Mutating a helical minibinder against an Mth938-like domain

The target is an Mth938-like domain-containing protein, represented here by what may be a single domain. Its binding site spans several strands, the helices beside them and nearby loops, mixing nonpolar surface with charged side chains.

Target sequence: MRQPPSIDAWGGGGFRVAGVWRPGSLLILDDQPRDWAVSALSDLTPEAFAEVFAAGGAVEFVLLGTGLNNALPPRPVRDALKAAGVGLEFMSTEAAARTYNVLASEGRRLAAALIAV

The binder has 69 residues and forms two helices joined by a loop.

Starting binder sequence: MSEEESEKRRKLKEWAYNLLIEQLEQKESLFKEYQETGDGLEEVIEYFLDSLEDQFRFFKILLKAVDKL

This is the structural model for those sequences.
């Protein structure tokens, strides 16, 4: 039985995931929370999604939390995800966390990439 | 279904539908901001056109998930 983690809280530079506090930005891939070395949308590059690309078609969508406010991600990032056949939806980190919690139980091949606020 | 359980379900559905509206508002605000300034508007329009099918697919997925709550 698949049990994706829930994002219980956000803010203060981190997230509470399945009851455990994690400082810094968050990548959830294959239902596993992972540290994500990204602190601002303006610094985001395709290399930040290396683990998503390595999953080789296992990821249908990335939910990108852009930080405190929604903003258009850099073009190289949008192009790289499109070239890999990975859908990209972006929104503020708070909106992305709430959306992930709704979608995670759907059996969708979904990754979350959330810049800490 | 108990009265307490029914109220919790109604609040969850309301919260989830508000999330759908928020998704649309975030896309609208990006477009409106760039439309008003003109700076970067072509890039935002290109983004929407290039990703339109994926955006509709995502919204259908989200709508179905909300409806199951």
């Amino acid at each position: 039985m698949r049990q994706p983690p829930s994002i219980d809280a956000w803010g203060g530079g981190g997230f509470r995931v399945a009851g455990v506090w994690r400082p810094g930005s968050l990548l959830i891939l294959d239902d596993q929370p992972r540290d994500w070395a990204v602190s601002a949308l303006s610094d985001l590059t395709p290399e930040a999604f290396a683990e998503v690309f390595a999953a080789g078609g296992a990821v249908e969508f990335v939910l990108l939390g852009t930080g405190l406010n929604n903003a258009l991600p850099p073009r190289p990032v949008r192009d790289a995800l499109k070239a890999a056949g990975v859908g990209l939806e972006f929104m503020s980190t708070e909106a992305a966390a709430r959306t992930y919690n709704v979608l995670a139980s759907e059996g969708r091949r979904l990754a979350a990439a959330l810049i800490a606020v | 279904m108990s009265e307490e359980e029914s109220e919790k379900r109604r609040k969850l559905k309301e919260w989830a539908y508000n999330l759908l509206i928020e998704q649309l508002e975030q896309k609208e605000s990006l477009f409106k901001e760039y439309q008003e300034t003109g700076d970067g508007l072509e890039e935002v329009i290109e983004y929407f056109l290039d990703s339109l099918e994926d955006q509709f697919r995502f919204f259908k997925i989200l709508l179905k998930a909300v409806d199951k709550l």

All structures and effects below come from a prediction model rather than from measurement, and real binding may differ.

At the start, the binder's first helix lays Trp15 and Leu19 against the target's Arg98 and Val102, and pairs Lys27 with the target's Glu89. Its second helix runs from the target's basic Arg75, Arg78 and Lys82 to a nonpolar patch formed by the target's Phe61, Leu63 and Leu103. Each variant is compared with the current lead, initially this design.

The first variant combines D39G and F58L, and is predicted to bind worse. The binder's Asp39, in the loop, has no steady contact, whereas Phe58, in the second helix, rests against the target's Phe61, Leu63, Glu89 and Leu103. The variant cannot be placed reliably on the target. Leucine may fill the patch less well than a ring, though glycine could also loosen the loop.

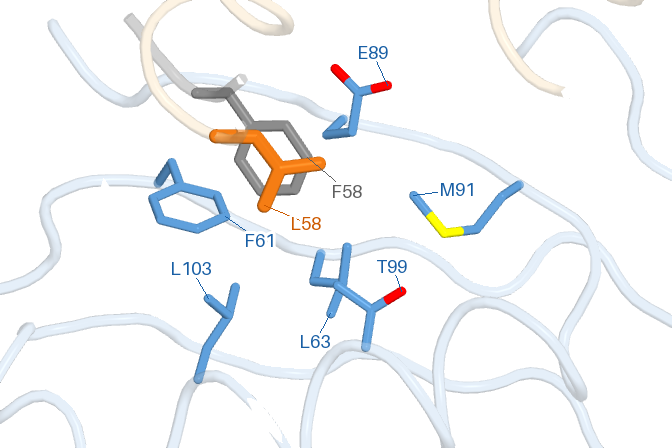
F58L near the target's Phe61, Leu63, Glu89 and Leu103, with the old side chain gray, the new one orange and target residues blue. The close-ups each come from a single predicted structure, whose polar contacts are dashed; the discussion ignores those that don't recur across predictions.

K8L, early in the first helix, is predicted to be harmless. Neither lysine nor leucine keeps contact with the target, so the added nonpolar surface has no partner. The binder's Arg57 and Ile61 stop packing on the target's Phe61, at no evident cost. The lead stays as it is.

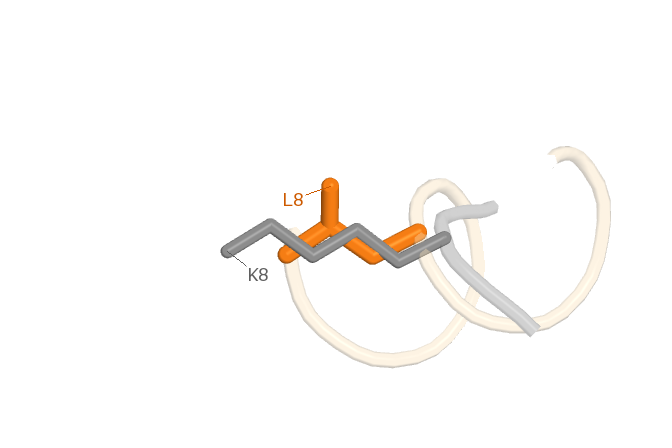
K8L, with no target residue close enough to be drawn.

With L30M and Q55D, predicted affinity is about unchanged, and neither is kept. In the first helix, methionine holds leucine's contact with the target's Phe90 and trades Ala71 for Leu72. In the second, Gln55 only grazes the target's Glu89, while aspartate forms a backbone hydrogen bond with it but brings like charges together. These effects may cancel.

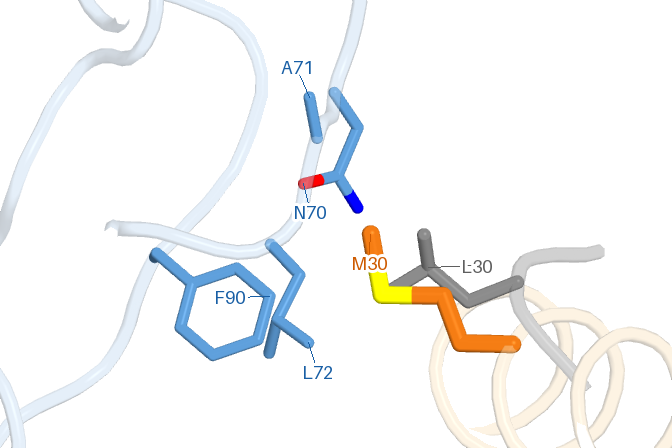
L30M beside the target's Asn70, Ala71, Leu72 and Phe90.

Q55T alone is expected neither to help nor to hurt, and the lead stands. Threonine hydrogen bonds to the target's Glu89 without adding a charge. However, the binder shifts: its Gln23 gains a hydrogen bond to the backbone of the target's Phe90, while its Leu19 and Glu22 leave the target's Arg98. The gains appear to balance the losses.

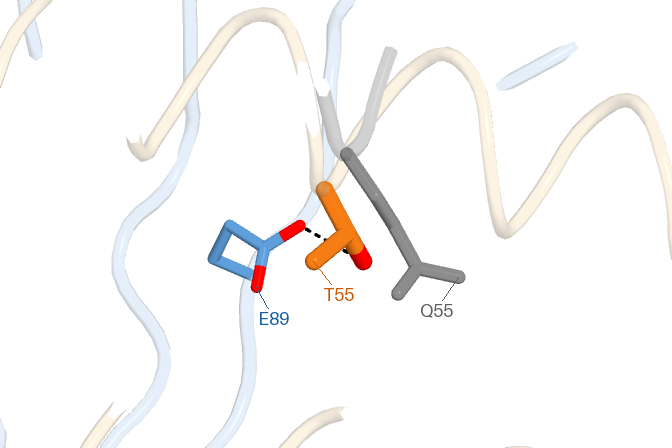
Q55T next to the target's Glu89.

L19R with D50Y is predicted to weaken binding greatly, and no dependable complex emerges. The binder's Leu19 packs on the target's Arg98 and Val102, so arginine would put one positive charge near another. Tyrosine adds bulk where the binder's Asp50, in the second helix, makes a backbone hydrogen bond with the target's Lys82. Either could be responsible.

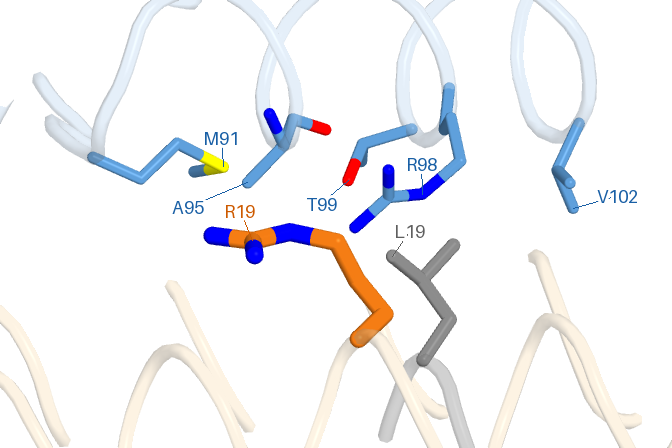
L19R, laid onto the lead's pose, near the target's Arg98, Thr99 and Val102.

The pair W15Y and E53N is expected to hurt. Tyrosine offers a smaller, more polar ring where the binder's Trp15 covers the target's Arg98 and Val102, while Glu53, in the second helix, has no steady partner. Lost packing is a plausible cause, but the variant's position is too uncertain to confirm it.

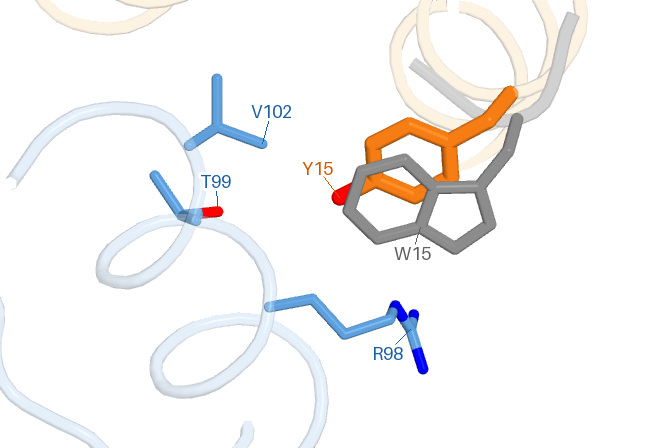
W15Y, overlaid on the lead's pose, beside the target's Arg98, Thr99 and Val102.

Predicted affinity decreases sharply with Q23I and F58H, and the binding arrangement becomes uncertain. The binder's Gln23, in the first helix, packs on the target's Met91 and hydrogen bonds to Thr99, a bond that isoleucine's side chain cannot make. Histidine keeps a ring at position 58, but a smaller, polar one that probably suits the nonpolar patch poorly.

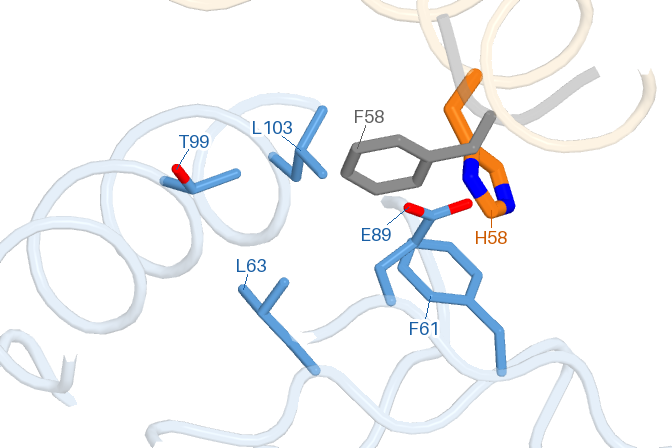
F58H among the target's Phe61, Leu63, Glu89, Thr99 and Leu103.

A variant carrying K27G and F58R is predicted to bind worse, again without a reliable placement. Glycine removes the binder's salt bridge to the target's Glu89 and tends to destabilize helices. Arginine might reach that glutamate from position 58, but would bring charge into the nonpolar patch.

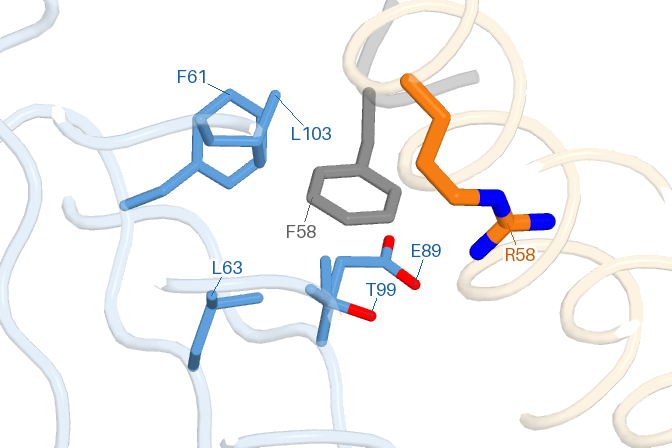
F58R, superimposed on the lead's pose, near the target's Phe61, Leu63, Glu89 and Leu103.

Y17A together with Q55T is predicted to strengthen binding, and this variant becomes the current lead. The binder's Thr55 both hydrogen bonds to and packs on the target's Glu89. Its Trp15 gains the target's Thr99, and its Gln23 and Gln26 hydrogen bond to the target's Phe90 backbone and Asn70, respectively, as its Leu19 and Glu22 leave Arg98. Position 17, in the first helix, has no steady contact before or after. Since Q55T alone was neutral, Y17A seems to contribute indirectly, perhaps only in combination with it.

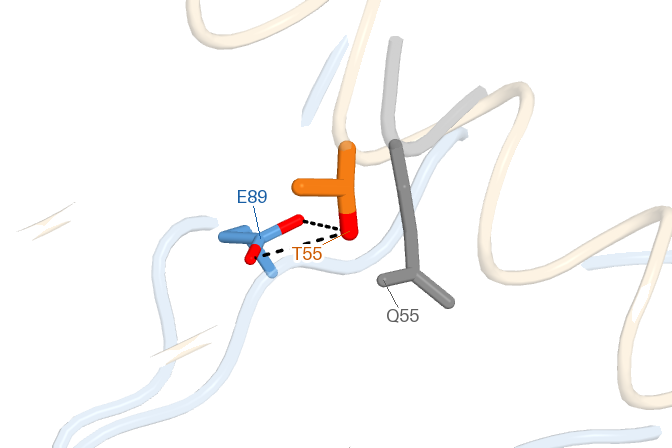
Q55T, made together with Y17A, beside the target's Glu89.

Adding L12W and R57I is predicted to be harmful. In the first helix, tryptophan packs on the target's Val102, which Leu12 hardly reaches, but the binder's Trp15 loses that same contact. In the second, isoleucine preserves Arg57's packing on the target's Phe61 but not its salt bridge to Glu60. One contact thus seems merely to replace another, while a charge pair disappears.

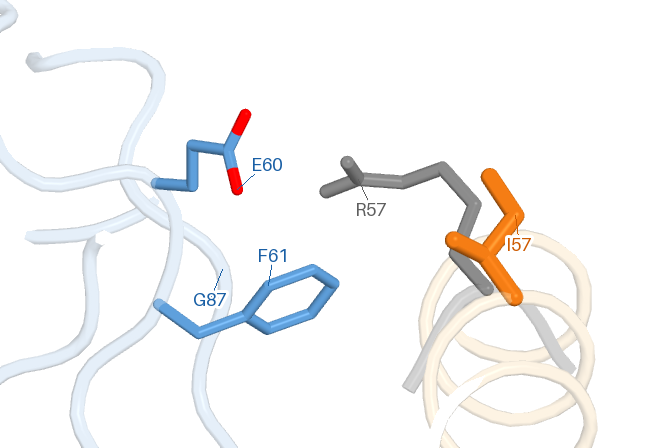
R57I near the target's Glu60, Phe61 and Gly87.

L19I with F58K is expected to hurt badly, and the model finds no convincing complex. The binder's Leu19 now rests on the target's Thr99, and isoleucine, branched close to the backbone, may fit there less well. Lysine replaces the ring of the binder's Phe58 with a flexible, charged chain, probably a poor partner for the target's Phe61, Leu63 and Leu103.

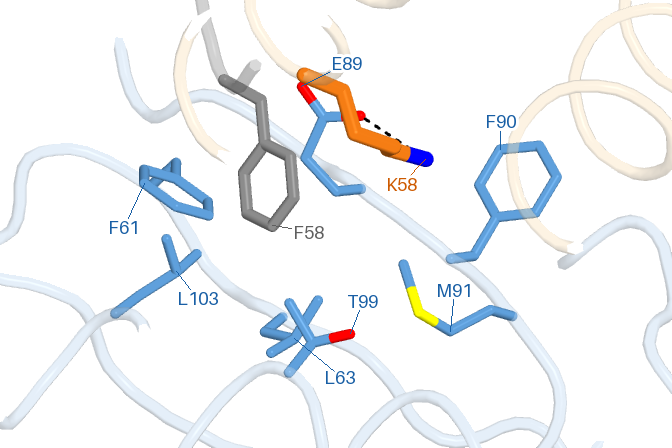
F58K among the target's Phe61, Leu63, Glu89, Thr99 and Leu103.

When L19I is paired with L62V instead, predicted affinity decreases and the placement is again unreliable. The binder's Leu62, in the second helix, packs on the target's Val102 and Leu103, and the shorter valine may not reach them. Both mutations also introduce residues less favorable to a helix than leucine. Neither is tested alone, so their effects cannot be separated.

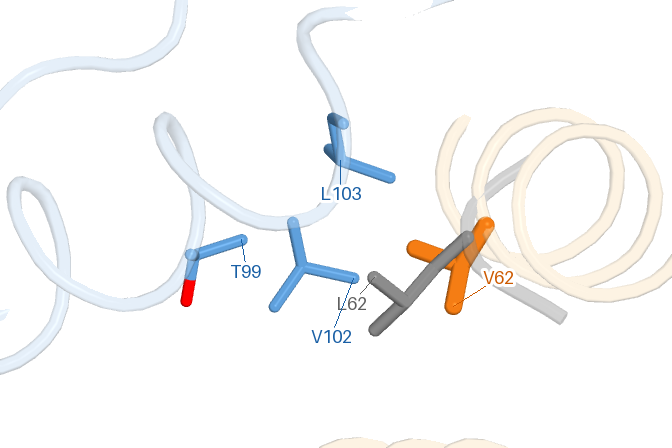
L62V facing the target's Thr99, Val102 and Leu103.

The single mutation Q35A is predicted to bind far better and joins the current lead. Neither side chain at this position, late in the first helix, has a steady target contact. Elsewhere, the binder's Lys27 recovers its original salt bridge to the target's Glu89 and packs on Phe90, while the binder's Leu30 moves from Phe90 to Asn70. Alanine may steady the helix, but the local contacts do not explain so large a gain.

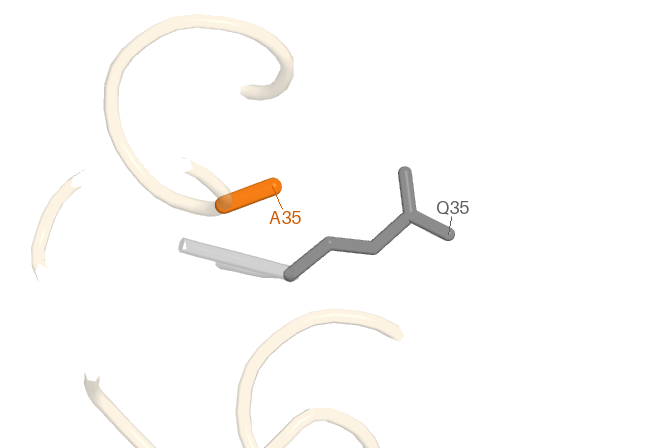
Q35A, with no target residue near enough to be shown.

K27E is predicted to weaken binding severely. The binder's Lys27 pairs with the target's Glu89 and lies against Phe90. Glutamate loses both interactions and sets a negative charge beside Glu89. Because this mutation is made alone, it gives direct support for a preference for lysine over an acid here, probably through charge complementarity.

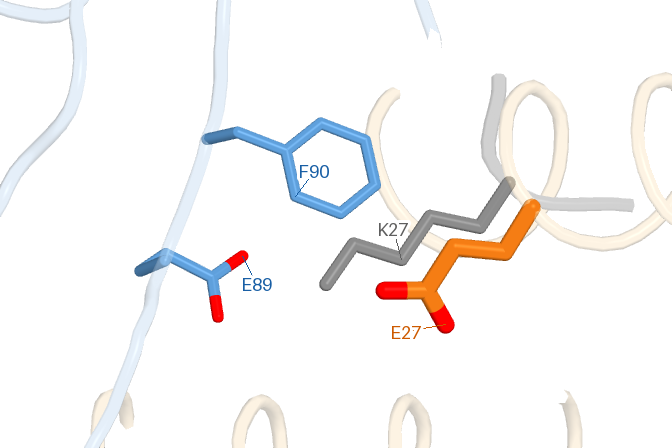
K27E beside the target's Glu89 and Phe90.

With E53K and T55Q, predicted affinity decreases steeply. The binder's position 53 has no steady contact with either charge. Restoring Gln55 gives up threonine's hydrogen bond and packing with the target's Glu89, and the binder's Lys27 and Leu30 also lose packing contacts. Threonine may matter more in this lead than in the starting design, although an indirect effect of E53K cannot be excluded.

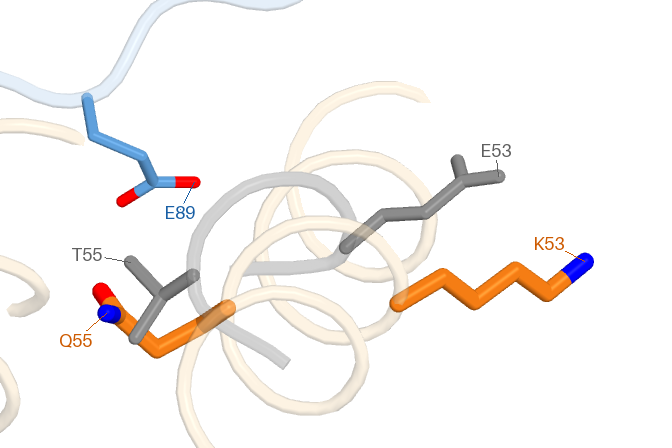
T55Q and E53K, shown with the target's Glu89.

F31L combined with R57E is predicted to be very harmful. The binder's Phe31, in the first helix, packs on the target's Leu72, and its Arg57 on the target's Phe61. Neither replacement keeps a steady contact, and the binder's Lys27 also loses the target's Glu89. Leucine may be too small, and glutamate may be repelled by the target's nearby Glu60.

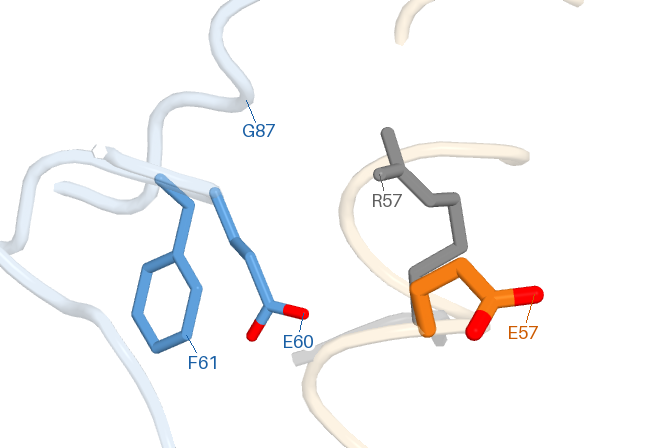
R57E near the target's Glu60, Phe61 and Gly87.

E36K with Y47Q is expected to help, and both mutations pass into the current lead. Position 36, at the end of the first helix, has no steady contact either way. In the second helix, Tyr47 packs on the target's Arg75 and Arg78 and hydrogen bonds to the backbone of Pro73. Glutamine stays against Arg75 and hydrogen bonds to Arg78, although the binder's Glu46 and Asp50 lose salt bridges to these arginines. A slimmer polar side chain may suit this basic surface, but the credit cannot be assigned to either mutation.

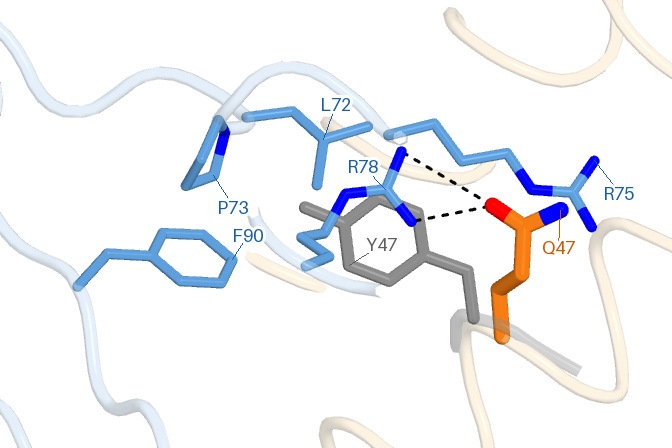
Y47Q near the target's Leu72, Pro73, Arg75 and Arg78.

This lead is the best design overall. It carries Y17A, Q35A, E36K, Y47Q and Q55T, has a confidently modelled interface, and is predicted to bind far better than the starting design.

Final binder sequence: MSEEESEKRRKLKEWAANLLIEQLEQKESLFKEYAKTGDGLEEVIEQFLDSLEDTFRFFKILLKAVDKL

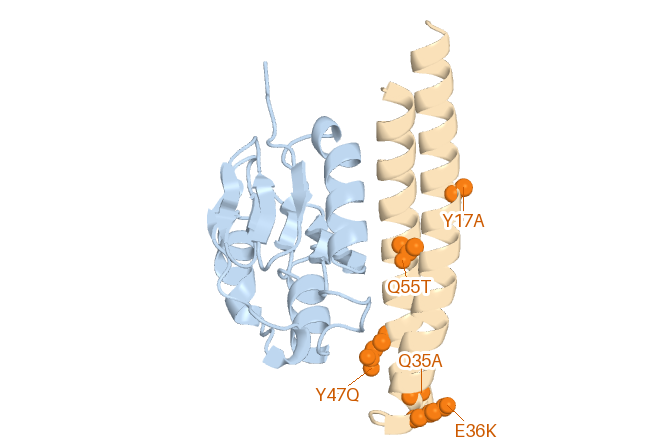
The final complex, with the target pale blue, the binder pale orange and the side chains that differ from the start as orange spheres.

For this target, the predictions favor nonpolar packing bordered by matched charges. The binder's Phe58 covers the target's Phe61, Leu63 and Leu103, the binder's Trp15 and Leu62 meet Thr99 and Val102, and its Leu30, Phe31 and Tyr34 rest on the target's loop from Asn70 to Leu72. The target's Glu89 is best served by lysine at binder position 27, with threonine at 55 and glutamine at 23 supplying hydrogen bonds. The binder's Arg57 and Lys68 answer the target's Glu60 and Glu106, while its Asp39, Glu43, Gln47 and Asp50 offer acidic or polar partners to the target's Arg75, Arg78 and Lys82.

The predictions argue most clearly against an acid at binder position 27. They also discourage replacing the binder's Phe58, Leu19 or Arg57, or shrinking its Trp15, Phe31 or Leu62, although that evidence comes from paired mutations. Positions outside the interface deserve attention too: alanine at 35, and possibly at 17, improves predicted binding without any steady contact of its own.